Substitutions in a helical minibinder against a carrier domain-containing protein

The binder covered a mixed surface on a carrier domain-containing protein from Candidatus Gottesmanbacteria, where hydrophobic side chains lay among charged ones on helices and their neighbouring loops.

Target sequence: MNNLGSIKNIISEQFGVSDNIIEPDAKLASDLNLTQLEIIDILTILSRKLKFALPDNIDIESIKSVSDIQNLIEENSEDL

Starting binder, a pair of helices 67 residues long: SRERRERVARGLWAVSDAFQPGIMEYRRQIREAKARGDSPEEVARIRSAYAPFMQAFGREVAKVFAA

This is the structural model for those sequences.
Amino acid sequence: MNNLGSIKNIISEQFGVSDNIIEPDAKLASDLNLTQLEIIDILTILSRKLKFALPDNIDIESIKSVSDIQNLIEENSEDL
Amino acid sequence: SRERRERVARGLWAVSDAFQPGIMEYRRQIREAKARGDSPEEVARIRSAYAPFMQAFGREVAKVFAA
Repeated sequence: MNNLGSIKNIISEQFGVSDNIIEPDAKLASDLNLTQLEIIDILTILSRKLKFALPDNIDIESIKSVSDIQNLIEENSEDL
Repeated sequence: SRERRERVARGLWAVSDAFQPGIMEYRRQIREAKARGDSPEEVARIRSAYAPFMQAFGREVAKVFAA
């Protein structure tokens, strides 16, 4: 299942970001105007909705683009 | 391990639930400012007003990962 749709829905519904600018290469801070704390909030929602576990060694500063979120979900979904 | 990942997930959900009413209002204010076309300065003002609350949220999240 493509997780981009879920990522787009959460970001647009929760923080009012237009769907058309939420694409894999979009930068969360500069393109989508999200703060690190808002990114943490988004990841927590996604973790619960998509039933994946955030890695316990996660580096939030390394999560900079929509594709980074996609990769995070894909890398952590199979075991759960 | 599976057990640690599950404990972290439950901890994050508990923190999210505890902060939920304030976070929902925060998100709502951000959404409405963006929908009005408010300036980056108005969005920054909302972020400043909620900074102690959101920083507390970040600290509780960090505790879950440190545990």

The binder's first helix reached target Gln14, Phe15, Glu38, Asp41, Arg48 and the loop from Ala53 to Asp56. Its second helix ran past target Asn33, Leu37, Ile40 and Ile58. All structures and outcomes described here are computed predictions, plausible but untested by experiment. Each variant was made from, and compared with, the best design at that point, called the parent.

1. Binder Arg47, in the second helix, was changed to Tyr. The arginine had hydrogen-bonded to target Asn33, touched Thr35 and formed a salt bridge with Glu38. This variant was predicted to be a stronger binder and became the parent. Tyr47 kept a hydrogen bond to Asn33, and the binder shifted, bringing its Trp13 against target Thr44 and its Ser16 into a hydrogen bond with target Asp41. The new seating probably outweighed the lost salt bridge.

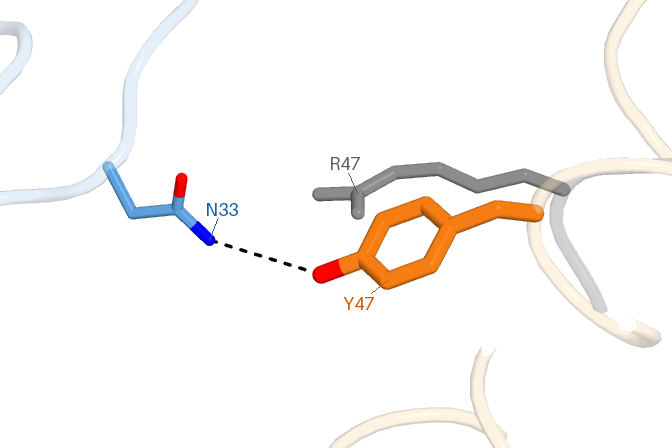
Arg47 to Tyr beside target Asn33, with the old binder laid onto the new pose, the old side chain gray, the new one orange and target residues blue. Each close-up shows one of several predicted models, with close polar atoms joined by dashes; the discussion ignores those that don't recur across predictions.

2. Binder Ala9, which grazed target Leu54 from the first helix, was changed to Gln. Predicted binding was essentially preserved, and the parent was retained. Gln9 hydrogen-bonded to the backbone of Leu54, but a bond that displaces water may bring little net gain.

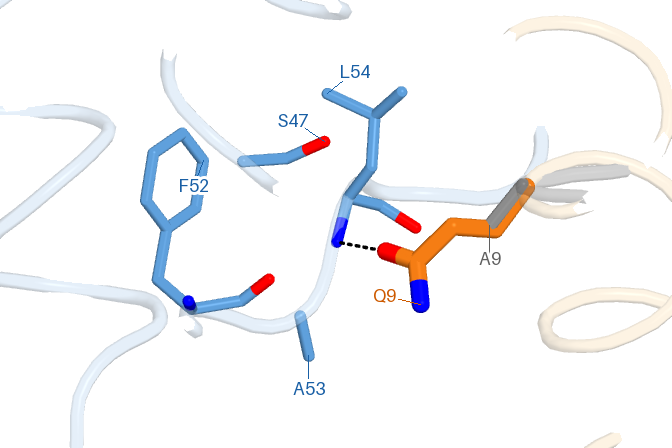
Ala9 to Gln, with target Ser47, Phe52, Ala53 and Leu54.

3. Binder Tyr47, hydrogen-bonded to target Asn33, was changed to Gln. For this variant, computed binding deteriorated sharply, and Tyr47 stayed. Gln47 touched target Thr35 instead, and the binder shifted, costing its Trp13 contacts with target Thr44, Ser47 and Arg48. Arginine and tyrosine had both reached Asn33, which the shorter glutamine apparently could not do.

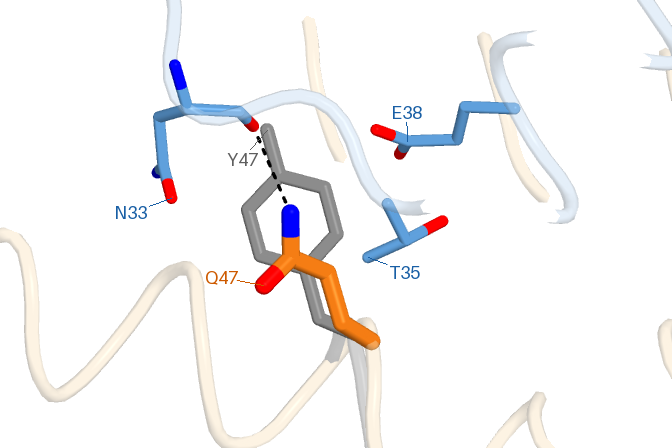
Tyr47 to Gln, the old binder laid onto the new pose, with target Asn33, Thr35 and Glu38.

4. Binder Gln20 was changed to Val, and Phe57 to Trp. The glutamine had hydrogen-bonded to target Gln14 and lain against Phe15 and Ile45, while the phenylalanine had rested on target Leu37 and Asp41. With both substitutions, the binder was predicted to rank below the parent, and neither was kept. Trp57 added contact with target Glu38, but Val20, short and nonpolar, only brushed the surface. The lost hydrogen bonding was a plausible cause, although neither substitution was tested alone.

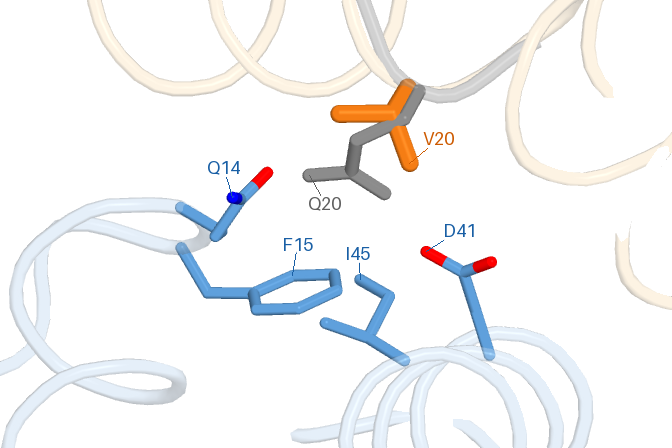
Gln20 to Val, with target Gln14, Phe15, Asp41 and Ile45.

5. Binder Ile23, which lay against target Phe15 from the first helix, was changed to Phe. The variant was predicted to be a much weaker binder and was discarded. Phe23 met target Asp41 instead, and the binder shifted, drawing its Leu12 and Trp13 away from target Thr44. The ring was probably too bulky for the space beside Phe15.

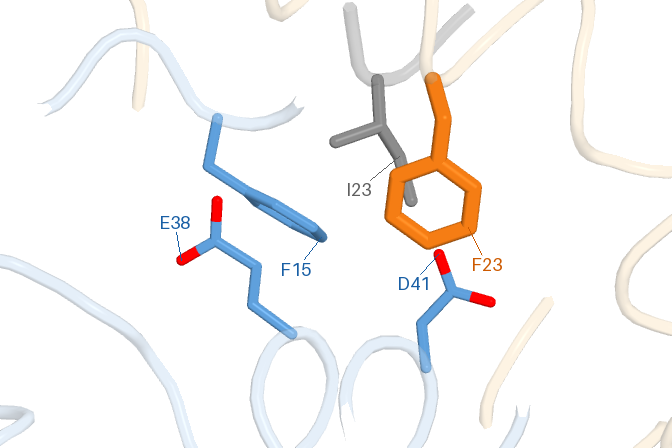
Ile23 to Phe, with target Phe15, Glu38 and Asp41.

6. Binder Asp17 was changed to Glu, and Arg27 to Leu. The aspartate had formed a salt bridge with target Arg48. The arginine had formed one with target Glu38, leaned on Phe15 and hydrogen-bonded to the backbones of Phe15 and Asn33. Predicted binding was greatly diminished, and the pair was dropped. The variant could not be placed reliably on the target, so its contacts were unknown. Leucine can supply none of arginine's polar interactions, but this variant did not separate the substitutions.

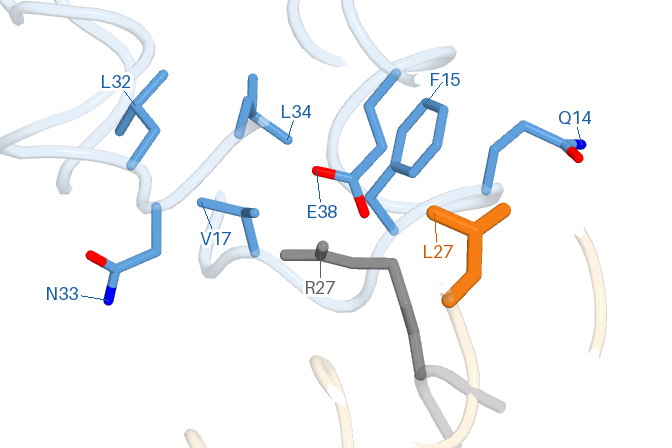
Arg27 to Leu, with target residues including Phe15, Asn33 and Glu38.

7. Binder Trp13 was changed to Phe, and Ser16 to His. The tryptophan had rested on target Thr44 and Arg48 and hydrogen-bonded to Ser47, while the serine had bonded to target Asp41. For this variant, modelled binding deteriorated greatly, and the parent stood. Phe13, lacking the indole NH, lost the bond to Ser47. His16 kept the bond to Asp41 and reached target Ile45, which binder Gln20 no longer touched. The missing donor, crowding by histidine, or both could have been responsible.

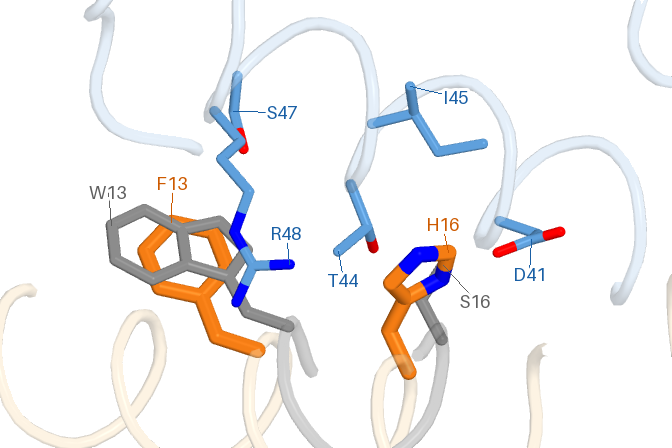
Trp13 to Phe and Ser16 to His, with target Asp41, Thr44, Ile45, Ser47 and Arg48.

8. Binder Ile23, the neighbour of target Phe15, was changed to Arg. With arginine there, the binder was expected to rank far below the parent, so Ile23 remained. Arg23 formed a salt bridge with target Asp41, but the binder shifted, and its Leu12 and Trp13 again left target Thr44. Two chemically different, larger residues had done similar damage, suggesting that a compact hydrophobic fit mattered here.

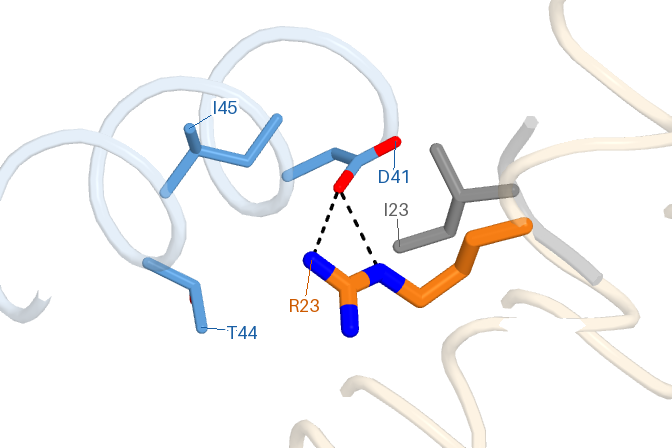
Ile23 to Arg, the old binder laid onto the new pose, with target Asp41, Thr44 and Ile45.

9. Binder Ala9, in light contact with target Leu54, was changed to Arg. This variant was predicted to be a weaker binder and was set aside. Arg9 found no lasting partner, and binder Trp13 lost contact with target Thr44. A long, charged side chain seemed less suited to this loop than neutral alanine or glutamine.

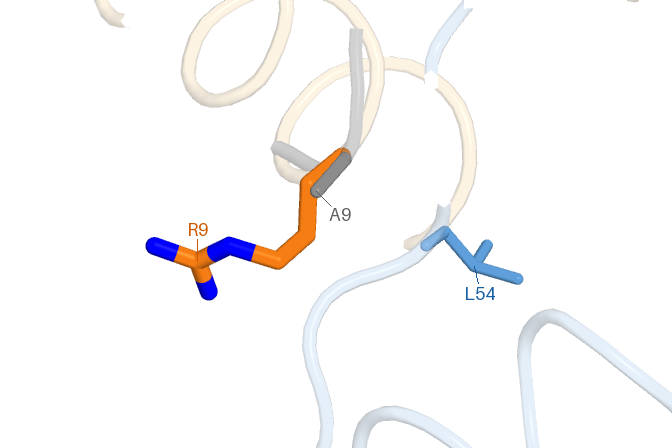
Ala9 to Arg, with target Leu54.

10. In the binder's second helix, Ile46 was changed to Leu, and Phe65 to Tyr. The isoleucine had made no persistent target contact, and the phenylalanine had lain against target Asp56 and Ile58. Predicted binding was enhanced, and this variant became the parent. Leu46 also stayed clear of the target, Tyr65 only skimmed target Ile40, Asp56 and Ile58, and binder Ala9 settled against target Leu54. These contacts did not readily explain the gain, and neither substitution could be credited alone.

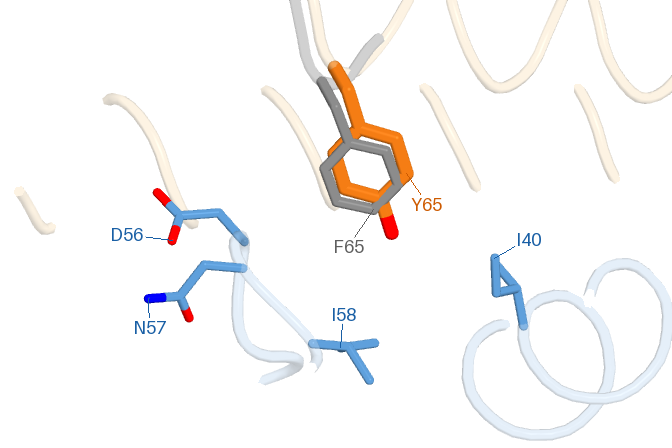
Phe65 to Tyr, with target Ile40, Asp56, Asn57 and Ile58.

11. Binder Tyr26 was changed to Arg, and Gly58 to Leu. They had made only glancing contact with target Glu38 and Leu37, respectively. For this variant, computed binding deteriorated, and both were left behind. Arg26 held no target residue consistently, whereas Leu58 pressed against target Ile40. The binder shifted, and its Arg4 lost a salt bridge with target Asp56. Bulk in place of glycine may have levered the helices aside, though Arg26 could also have contributed.

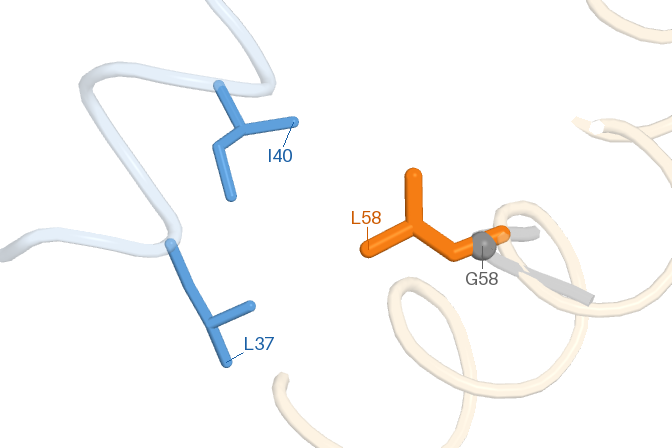
Gly58 to Leu, the old binder laid onto the new pose, with target Leu37 and Ile40.

12. Binder Arg27 was changed to Phe. It had formed a salt bridge with target Glu38, lain against Phe15 and bonded to the backbones of Phe15 and Asn33. With Phe27, the binder was predicted to rank below the parent, which was kept. The ring rested on target Phe15 and Gly16, but nonpolar contact apparently could not replace the charge and hydrogen bonds.

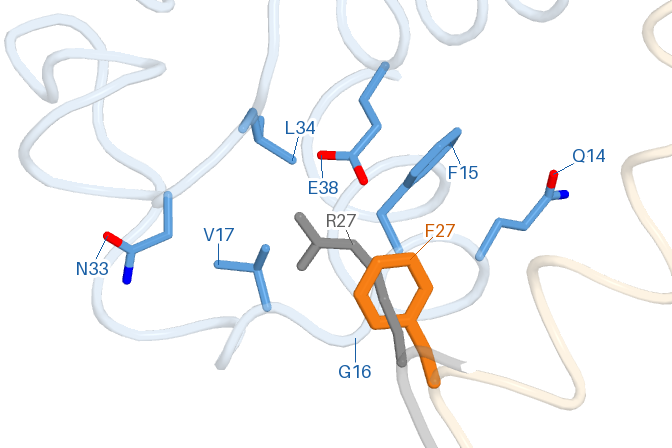
Arg27 to Phe, with target residues including Phe15, Gly16, Asn33 and Glu38.

13. Binder Ala9, now resting against target Leu54, was again changed to Gln. The variant was predicted to be a stronger binder and became the parent. Gln9 both lay against Leu54 and hydrogen-bonded to its backbone. Elsewhere, binder Trp13, Gln20 and Tyr50 gained hydrogen bonds to target Thr44, Gln14 and Glu38, respectively. The parent differed from that of variant 2 only by Leu46 and Tyr65, which may have positioned the helix so that glutamine could pack as well as bond.

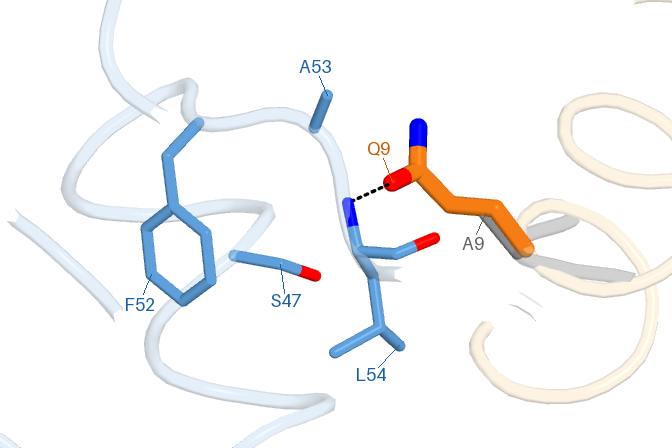
Ala9 to Gln, with target Ser47, Phe52, Ala53 and Leu54.

14. Binder Arg5, which stretched along the target loop from Ala53 to Asp56, was changed to Tyr. Predicted binding was diminished, and Arg5 was retained. Tyr5 touched only Asp56, from which binder Arg4 and Val8 withdrew. A rigid ring probably could not follow the loop as the flexible arginine had.

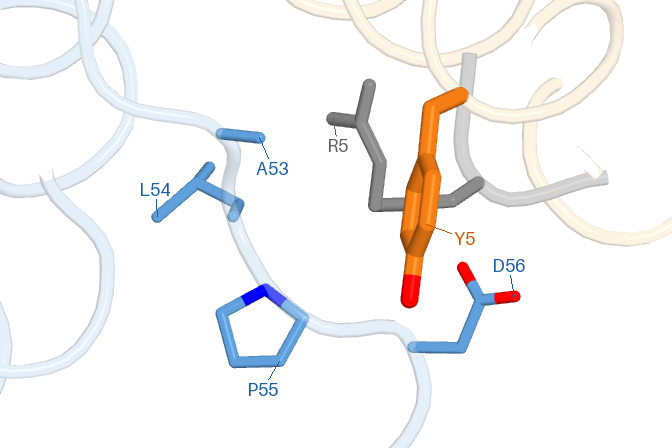
Arg5 to Tyr, with target Ala53, Leu54, Pro55 and Asp56.

15. Binder Arg27, which touched target Phe15, bonded to the Asn33 backbone and paired with Glu38, was changed to Tyr. For this variant, modelled binding deteriorated, and the parent was unchanged. Tyr27 stayed against Phe15 and hydrogen-bonded to Glu38, but the Asn33 bond was gone, and binder Tyr50 lost its hold on Glu38. Like leucine and phenylalanine, tyrosine lacked the charged, bond-donating tip that this site seemed to favor.

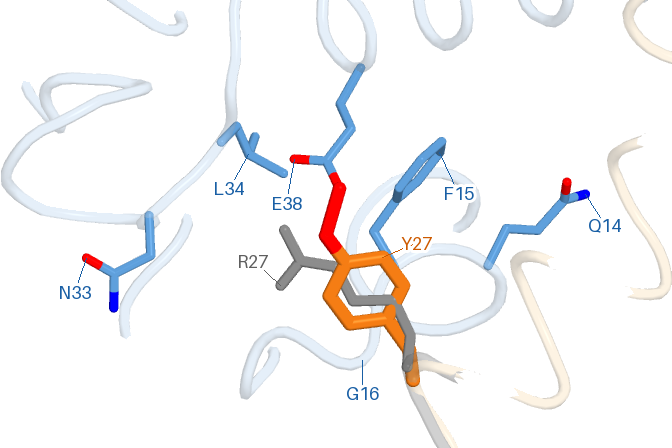
Arg27 to Tyr, with target residues including Phe15, Asn33 and Glu38.

16. Binder Asp17, in a salt bridge with target Arg48, was changed to Glu. With Glu17, the binder was expected to rank alongside the parent, and Asp17 stayed. The salt bridge survived, so charge probably mattered more than length. This pointed to Leu27 as the likelier cause of the loss in variant 6, although the parents differed.

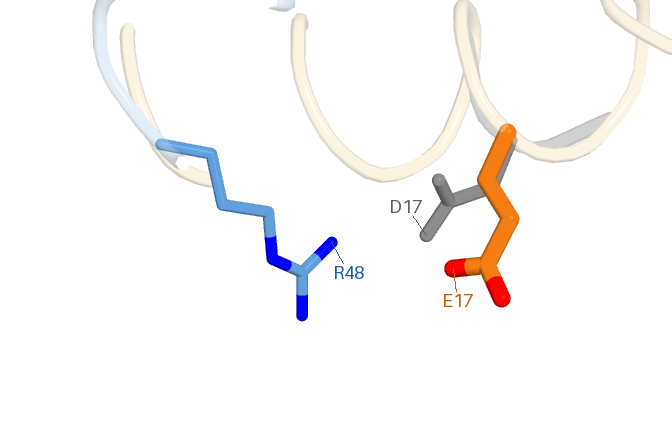
Asp17 to Glu, with target Arg48.

17. Binder Gln9 was changed to Arg, and Leu12 to Phe. The glutamine had touched target Leu54 and bonded to its backbone, and the leucine had rested on target Thr44. This variant was predicted to be a far weaker binder and was discarded. No dependable bound structure emerged. Arg9 had already been unfavorable in an earlier parent, and Phe12 may have added crowding, but their shares could not be separated.

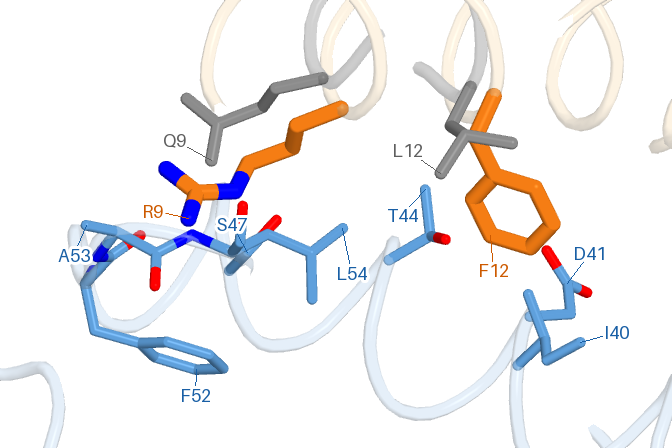
Gln9 to Arg and Leu12 to Phe, the variant laid onto the earlier design's pose, with target residues including Thr44 and Leu54.

The best design overall was variant 13, carrying Ala9 to Gln, Ile46 to Leu, Arg47 to Tyr and Phe65 to Tyr. It was predicted to bind far better than the starting binder, and its interface was modelled with confidence.

Final sequence: SRERRERVQRGLWAVSDAFQPGIMEYRRQIREAKARGDSPEEVARLYSAYAPFMQAFGREVAKVYAA

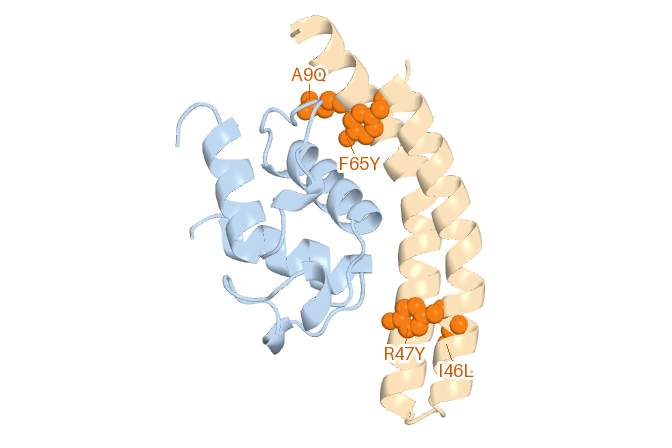
The whole final complex, with the target pale blue, the binder pale orange and side chains that differ from the start as orange spheres.

Against this target, the predictions favored an interface carried largely by the binder's first helix. Along the target loop from Ala53 to Asp56, they favored flexible arginines at binder positions 4 and 5 and a neutral, hydrogen-bonding Gln9, whose benefit appeared only alongside Leu46 and Tyr65. Binder Leu12 and Trp13 covered target Thr44, Ser16 bonded to target Asp41, and either acid at position 17 paired with target Arg48. Around target Gln14 and Phe15, the favored arrangement was a polar Gln20, a compact hydrophobic Ile23 and an Arg27 that also reached target Asn33 and Glu38. From the second helix, Tyr47 and Tyr50 bonded to those two target residues, while Met54, Phe57 and Val61 covered target Leu37.

The predictions disfavored larger residues at binder position 23, uncharged ones at 27, arginine at 9, tyrosine at 5 and glutamine at 47. Paired substitutions suggested, less certainly, caution about shrinking positions 13 and 20 or enlarging 12, 16 and 58. Above all, they disfavored gaining a local contact at the price of pulling the first helix away from target Thr44 and Asp56.